Fitting a nanobody to the strands of TonB

How does a protein grip a set of beta strands where greasy side chains lie among charges of both signs? It has to cover the nonpolar patches without stranding a charge or a backbone hydrogen-bonding group. That was the problem posed by the energy transducer TonB from Methylococcaceae, and the binder was a nanobody. Every structure and outcome here was computed, with designs judged on a predicted interface and never in an assay.

The target sequence: MSRVEPRYPFRAAARGIEGWVEIDITVSPAGTVSDARVVDASPEGIFDRAALEAIRQWRFKPAFRDGRAVEQQATQIVRFRLKKRR

The starting nanobody: QVQLQESGGGLVQAGGSLRLSCAAAGRVSLILTVGWFRQAPGKEREFVGTMFWDDGEPYYADSVKGRFIISRDNAKNTVYLQMNSLKPEDTAVYYCAALLYLDGSDLGKRYWGQGTQVTVSS

Computed backbone of the complex, before any changes:
Amino acid sequence: MSRVEPRYPFRAAARGIEGWVEIDITVSPAGTVSDARVVDASPEGIFDRAALEAIRQWRFKPAFRDGRAVEQQATQIVRFRLKKRR
Amino acid sequence: QVQLQESGGGLVQAGGSLRLSCAAAGRVSLILTVGWFRQAPGKEREFVGTMFWDDGEPYYADSVKGRFIISRDNAKNTVYLQMNSLKPEDTAVYYCAALLYLDGSDLGKRYWGQGTQVTVSS
């Protein structure tokens, strides 16, 4: 599994807004994301695009049935946290 | 797999408080979140709040913000839902649910407890 970091929306970062996006995904037999749909978010409408753009680049171990890779549905969360240094 | 067991439901008068527990067992190292959902008769299941497992940070639906508090006992792998200032519209079956990382033998799925009834009388 490999994950691409989401691009933090500039206005959210400037205002110190953190959150998450819950996404229903389809994982192809190749381990790629072939479909992604936002099903919940906090806050609403702030991180949706950034989360979708990131998760579509993620790679997963595919599901197997009878020794063959198959398509599978899953739910994942893309989280947006700001690290405080000072 | 993860197994979840809720407890703490019951009958309470409006304005009262109740604390629900959700004990997690099994592959708890794969937990991303443990959250609470509720379903009233004739309605769809509704998100109440969730807690991220790595840092314990909670998030709440607007309808319960300020009244409900999610907390965790790390030693017991148990998440709590403290429900204060209860209203009749909070009446529902409450479910805890764990969402796991999409890794290992199970793909990212939400695992549900059996539910516990909360009834708020007016």
């Amino acid at each position: 599994m490999s994950r691409v970091e989401p691009r933090y929306p500039f206005r959210a970062a400037a205002r110190g807004i953190e959150g998450w996006v819950e996404i229903d995904i389809t994982v192809s037999p190749a381990g790629t994301v072939s479909d992604a749909r936002v099903v919940d978010a906090s806050p609403e409408g702030i991180f949706d695009r950034a989360a979708l753009e990131a998760i579509r680049q993620w790679r997963f171990k595919p599901a197997f049935r009878d020794g063959r890779a198959v398509e599978q549905q899953a739910t994942q969360i893309v989280r947006f946290r700001l690290k405080k240094r000072r | 797999q993860v197994q979840l067991q809720e407890s703490g439901g019951g009958l309470v008068q409006a304005g009262g408080s109740l604390r629900l527990s959700c004990a997690a067992a099994g592959r708890v190292s794969l937990i991303l979140t443990v959250g609470w959902f509720r379903q009233a008769p004739g309605k769809e299941r509704e998100f109440v709040g969730t807690m991220f497992w790595d840092d314990g940070e909670p998030y709440y639906a607007d309808s319960v913000k300020g009244r409900f508090i999610i907390s965790r006992d790390n030693a017991k792998n148990t998440v709590y839902l403290q429900m204060n200032s209860l209203k009749p519209e909070d009446t529902a079956v409450y479910y805890c649910a764990a969402l796991l990382y999409l890794d290992g033998s199970d793909l990212g799925k939400r695992y549900w407890g059996q539910g516990t009834q909360v009834t708020v009388s007016s």

Residues are numbered sequentially along each chain, without an antibody scheme. In the starting model, the binder's CDR2 loop and framework Phe47 covered target Trp20, while CDR2 aspartates paired with target Arg79 and Arg81. CDR3 ran along the target strand carrying Thr75, Gln76 and Ile77. Each mutant was built on the running best and compared with it, and all swaps were in the binder.

The first mutant combined Phe52Val and Asp55Asn in CDR2, and was predicted to bind far worse. Phe52 had rested against target Trp20, Ile77 and Arg79, and Asp55 had formed salt bridges with Arg79 and Arg81. No reliable pose emerged. Shrinking the ring and removing the charge could each have hurt.

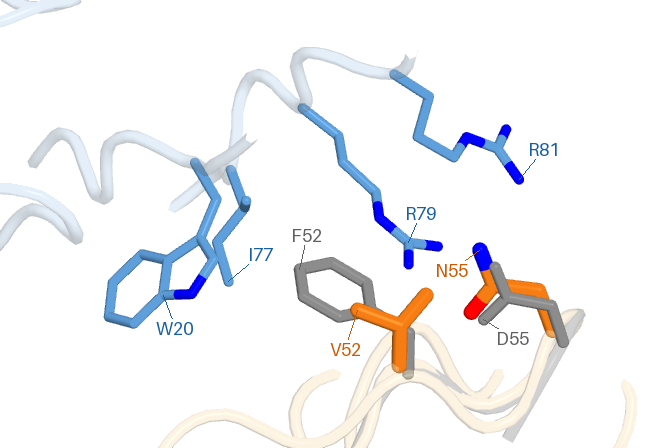
Phe52Val and Asp55Asn overlaid on the earlier pose near target Trp20, Ile77, Arg79 and Arg81, with old side chains gray, new ones orange and target residues blue. Each close-up shows one of several predicted models, with close polar atoms joined by dashes; the text counts only contacts that most of the models share.

In the Asp54Phe and Asp55Ser mutant, predicted recognition was far poorer. Both CDR2 aspartates had paired with target Arg79, and Asp55 with Arg81 too. The complex could no longer be modelled with confidence, plausibly because neither replacement could offset those positive charges.

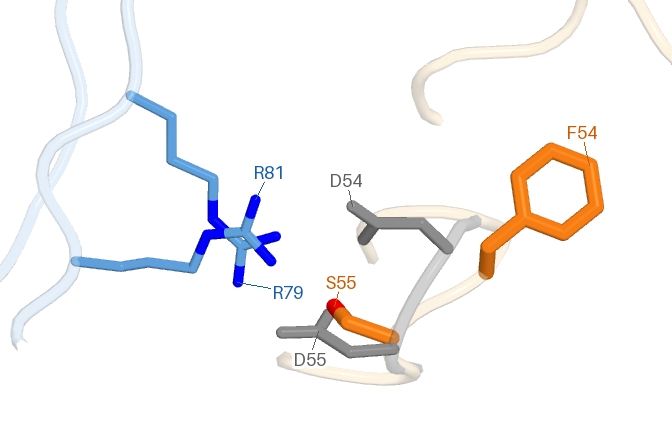
Asp54Phe and Asp55Ser overlaid on the earlier pose beside target Arg79 and Arg81.

Predicted affinity for Tyr101Asn, in CDR3, fell sharply. The tyrosine had only grazed target Arg3 and Gln76, yet the mutant had no dependable pose. Such light contacts did not explain the loss; perhaps the ring supported the loop's shape.

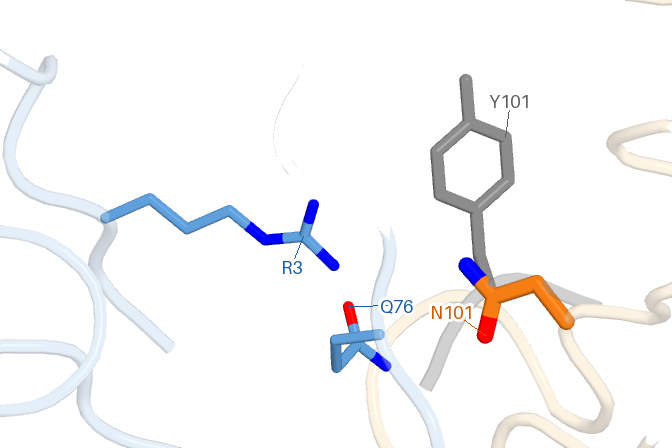
Tyr101Asn with target Arg3 and Gln76.

With Glu57Lys in CDR2 and Lys109Arg in CDR3, the nanobody was a better binder in the model, and became the running best. Glu57 had paired with target Arg79 but sat close to the like-charged Glu18. Lys57 formed a salt bridge with Glu18 instead, while Arg109 merely brushed target Thr75. Binder Tyr59 gained a hydrogen bond to target Arg79, and binder Gly108 a backbone one to Gln76, though binder Leu32 left Ile77. Turning repulsion into attraction seemed the likelier cause, but neither swap was tested alone.

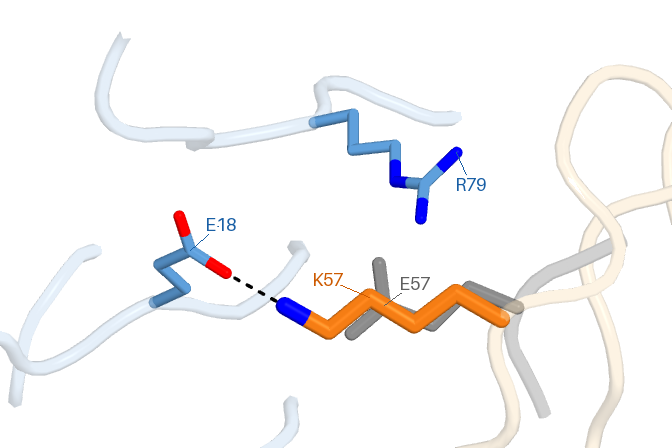
Glu57Lys with target Glu18 and Arg79.

Thr33Ile in CDR1, together with Asp106Asn in CDR3, weakened predicted binding. Ile33 settled against target Ile77, which threonine had only skimmed, and binder Leu32 returned there. But Asn106 lost the aspartate's contact with target Phe60, and Gly108 lost its bond to Gln76. The added nonpolar contact apparently did not cover the costs.

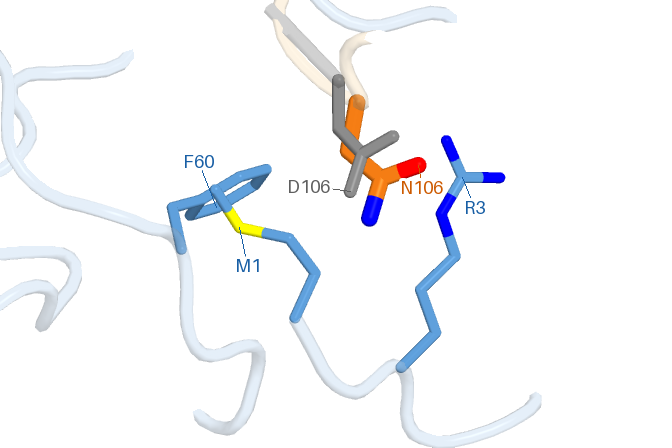
Asp106Asn with target Met1, Arg3 and Phe60.

In the Asp106Pro mutant, modelled recognition was poorer. Proline kept the packing on target Met1 and Phe60 and the backbone hydrogen bond to Gln76, and Leu32 regained Ile77. However, binder Tyr101 lost a hydrogen bond to target Arg3, Leu107 left Gln72, and Gly108 lost its bond to Gln76. The rigid ring may have shifted its CDR3 neighbours.

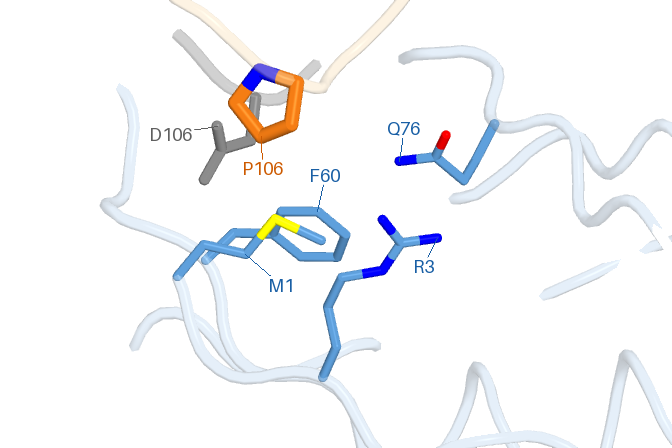
Asp106Pro with target Met1, Arg3, Phe60 and Gln76.

For Tyr101Asp with Arg110His, both in CDR3, predicted affinity dropped steeply. Tyr101 had hydrogen-bonded to target Arg3, and Arg110 had paired with target Glu22. No credible pose remained. A short, mostly neutral histidine would struggle to replace that salt bridge, though losing the tyrosine had already been costly by itself.

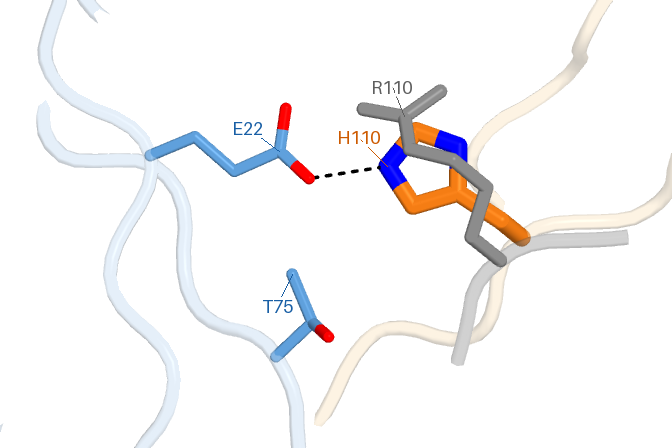
Arg110His with target Glu22 and Thr75.

With Lys57Arg and Arg110Pro installed, the nanobody was expected to be a far inferior binder. The original residues had formed salt bridges with target Glu18 and Glu22, respectively, and the mutant could not be placed reliably. Arginine preserved the charge at 57, so suspicion fell on proline, which removed a charge and constrained the backbone.

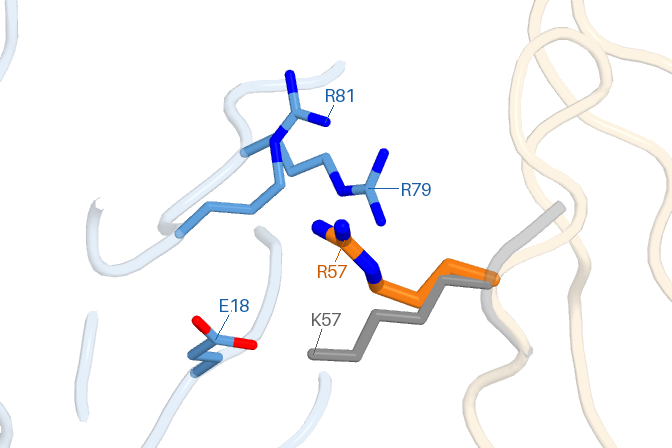
Lys57Arg overlaid on the earlier pose near target Glu18, Arg79 and Arg81.

Phe52Leu with Arg109Lys made predicted binding much weaker, and left the pose uncertain. Arg109 had scarcely reached target Thr75, and lysine had served there at the start. That pointed toward position 52, where leucine lacked the flat face that phenylalanine had offered target Trp20, Ile77 and Arg79.

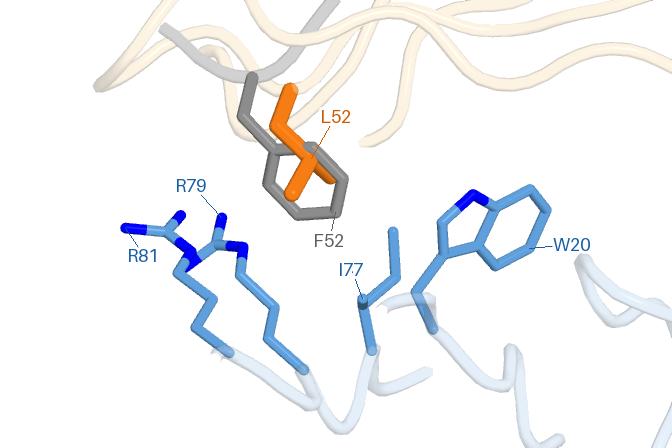
Phe52Leu with target Trp20, Ile77, Arg79 and Arg81.

In the mutant combining Asp106Pro and Gly108Leu, predicted recognition improved, and both swaps entered the running best. Leu108 kept glycine's backbone-to-backbone hydrogen bond with target Thr75 and, though the bond to Gln76 went, laid its side chain across Thr75, Gln76 and Ile77. Pro106 retained the aspartate's contacts. Binder Leu107 moved from target Gln72 to Val27, Leu32 regained Ile77, and Tyr101 lost its bond to Arg3. Since proline alone had hurt, leucine made the difference in this pairing, probably by covering surface that glycine left bare.

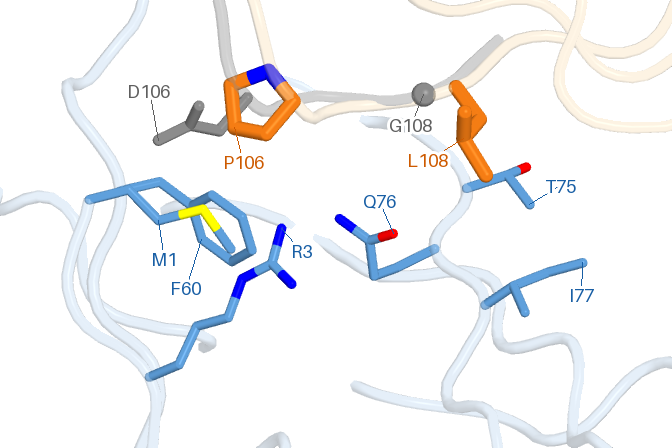
Asp106Pro and Gly108Leu with target Met1, Arg3, Phe60, Thr75, Gln76 and Ile77.

Predicted affinity for Phe52Trp with Asp55Phe went far down, and no trustworthy pose was found. The larger ring may have crowded the space by target Trp20 and Ile77, while Phe55 could not replace the salt bridges to Arg79 and Arg81. Either might have been enough.

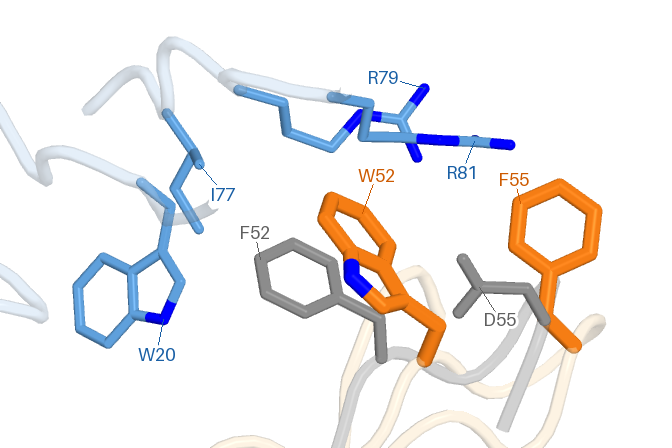
Phe52Trp and Asp55Phe with target Trp20, Ile77, Arg79 and Arg81.

With Leu108Phe alone, the design was a much poorer binder by prediction. Phenylalanine kept the backbone bond to target Thr75 and lay against Thr75, Gln76 and Ile77, just as leucine had. The contacts therefore offered no explanation, although a broad, rigid ring might fit the strand less snugly.

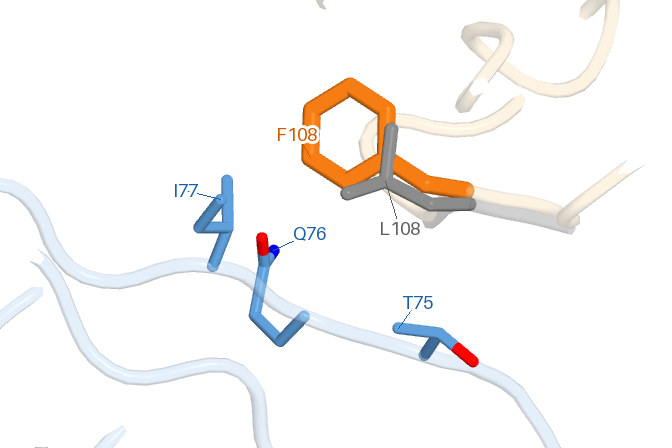
Leu108Phe with target Thr75, Gln76 and Ile77.

Lys57Pro with Leu108Phe also made computed binding far worse. Phe108 alone had still allowed a defined pose, and this pair did not. The further damage plausibly came from giving up the salt bridge to target Glu18 or from stiffening CDR2.

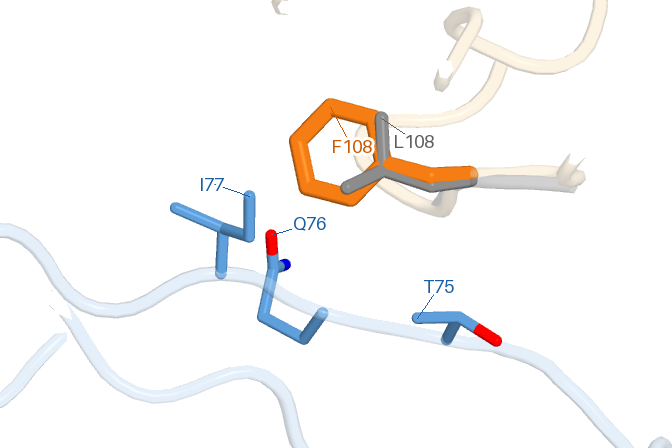
Leu108Phe, from the double mutant, with target Thr75, Gln76 and Ile77.

In the Phe52Gln mutant, predicted recognition was far poorer, with no convincing pose. Here the CDR2 position was tested alone. A flexible, polar amide was presumably a poor substitute for a ring lying against target Trp20, Ile77 and Arg79.

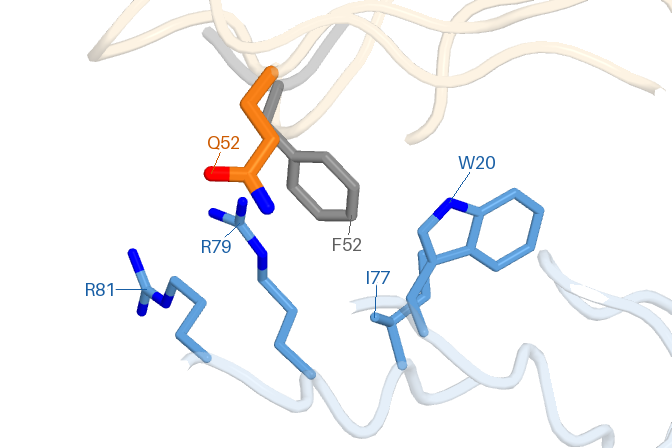
Phe52Gln overlaid on the earlier pose near target Trp20, Ile77, Arg79 and Arg81.

For Thr33Asn with Leu108Tyr, predicted affinity fell a long way. Thr33 had made no lasting contact, and asparagine just reached target Ile77. Tyr108 preserved leucine's contacts with target Thr75, Gln76 and Ile77. The result echoed phenylalanine and suggested that rings fitted badly here, although Asn33 could have contributed.

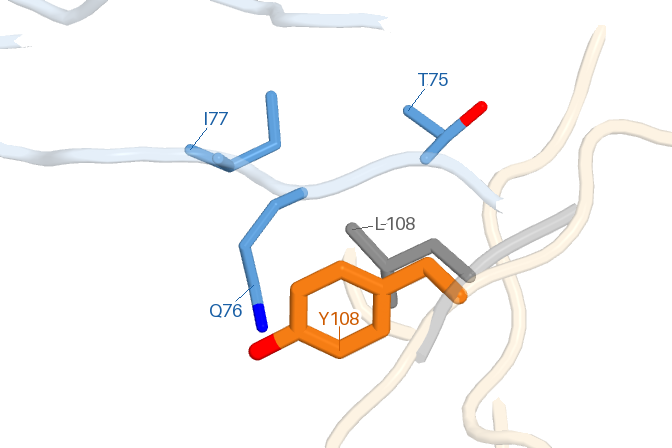
Leu108Tyr with target Thr75, Gln76 and Ile77.

With Leu108Asp installed, the nanobody was modelled as a far weaker binder, without a reliable pose. Where leucine had covered target Thr75, Gln76 and Ile77, a carboxylate would probably have to shed water with no positive partner to compensate.

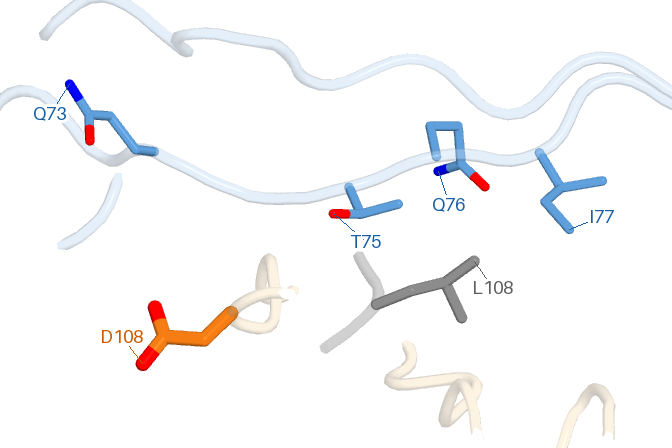
Leu108Asp overlaid on the earlier pose near target Gln73, Thr75, Gln76 and Ile77.

Val28Thr in CDR1 with Leu99Ala in CDR3 left predicted binding about the same, and neither swap was kept. Position 28 had no steady target contact in either form. Alanine only grazed target Ile77, where Leu99 had packed, so that contact appeared dispensable in this design.

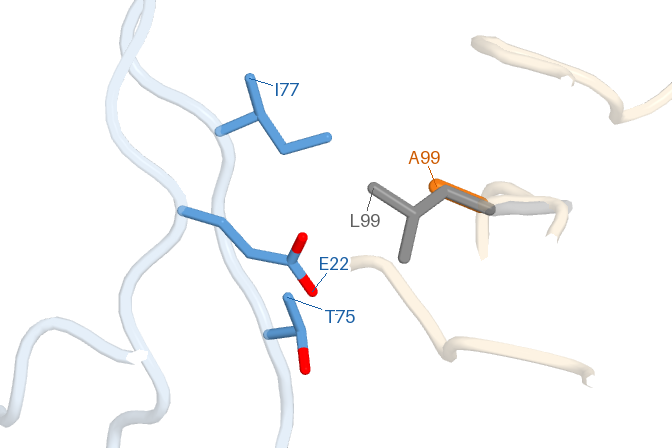
Leu99Ala with target Glu22, Thr75 and Ile77.

In the Leu32Tyr mutant, predicted recognition improved, making it the running best. This CDR1 position lay against target Ile77 before and after, while binder Tyr59 lost its hydrogen bond to target Arg79. Those contacts did not account for the gain, though the larger ring may have covered Ile77 more fully.

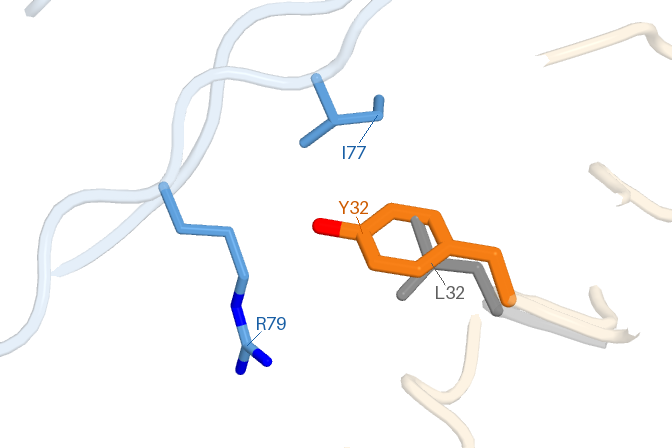
Leu32Tyr with target Ile77 and Arg79.

Predicted affinity for Leu102Ile with Leu107Phe, both in CDR3, went down. Ile102 lost leucine's faint contacts with target Gln72 and Ala74. Leu107 had nestled among target Ile25, Val27, Phe60 and Ala74; phenylalanine gave up Ile25 and reached Gln72 and Gln76, perhaps sitting less deeply. Binder Leu99 also left target Thr75, and Tyr59 regained its bond to Arg79. The two swaps' effects could not be separated.

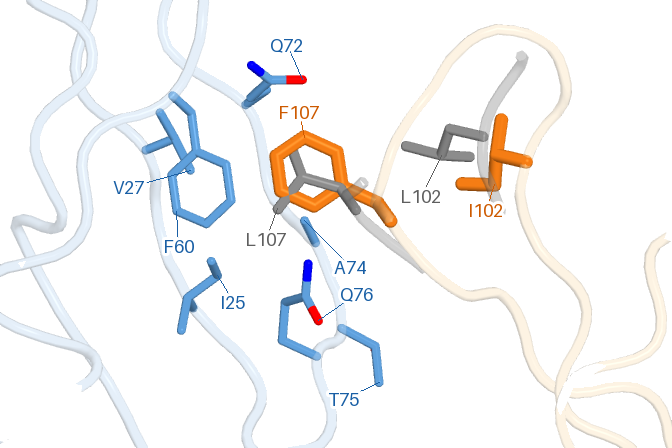
Leu102Ile and Leu107Phe with target Ile25, Val27, Phe60, Gln72, Ala74, Thr75 and Gln76.

The best design overall carried Leu32Tyr, Glu57Lys, Asp106Pro, Gly108Leu and Lys109Arg. Its interface was modelled with confidence, and it was predicted to bind far better than the starting nanobody.

Its sequence: QVQLQESGGGLVQAGGSLRLSCAAAGRVSLIYTVGWFRQAPGKEREFVGTMFWDDGKPYYADSVKGRFIISRDNAKNTVYLQMNSLKPEDTAVYYCAALLYLDGSPLLRRYWGQGTQVTVSS

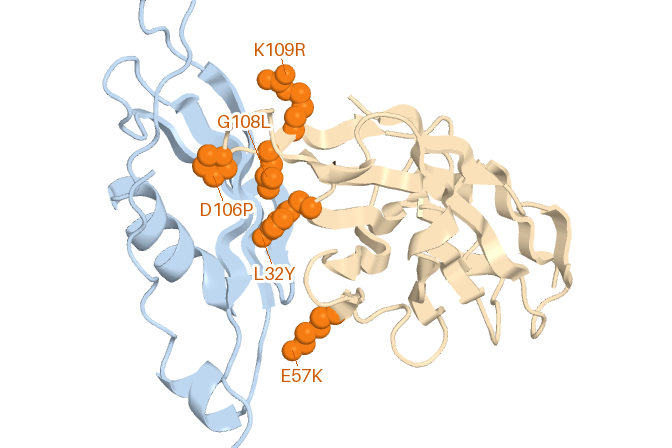
The whole final complex, with the target pale blue, the binder pale orange and side chains that differ from the start as orange spheres.

So what did this target want? The predictions favored nonpolar packing bordered by matched charges. Binder Phe52 lay against target Trp20, Ile77 and Arg79, with Phe47, Thr50 and Tyr59 helping to cover Trp20, and tyrosine beat leucine at binder position 32 beside Ile77. The preferred charges were acids at binder 54 and 55 for target Arg79 and Arg81, lysine at 57 for Glu18, and arginine at 110 for Glu22, although those preferences came from paired swaps.

In CDR3, the models favored leucine at 108, bonded through its backbone to target Thr75 and covering the strand, with leucine at 107 in the hydrophobic patch around target Ile25, Val27 and Phe60. Proline at 106 appeared in an improvement only alongside Leu108, and Tyr101 was worth keeping despite its sparse contacts. The predictions argued against replacing Phe52, stripping the paired charges, or putting an aromatic ring or an acid at 108.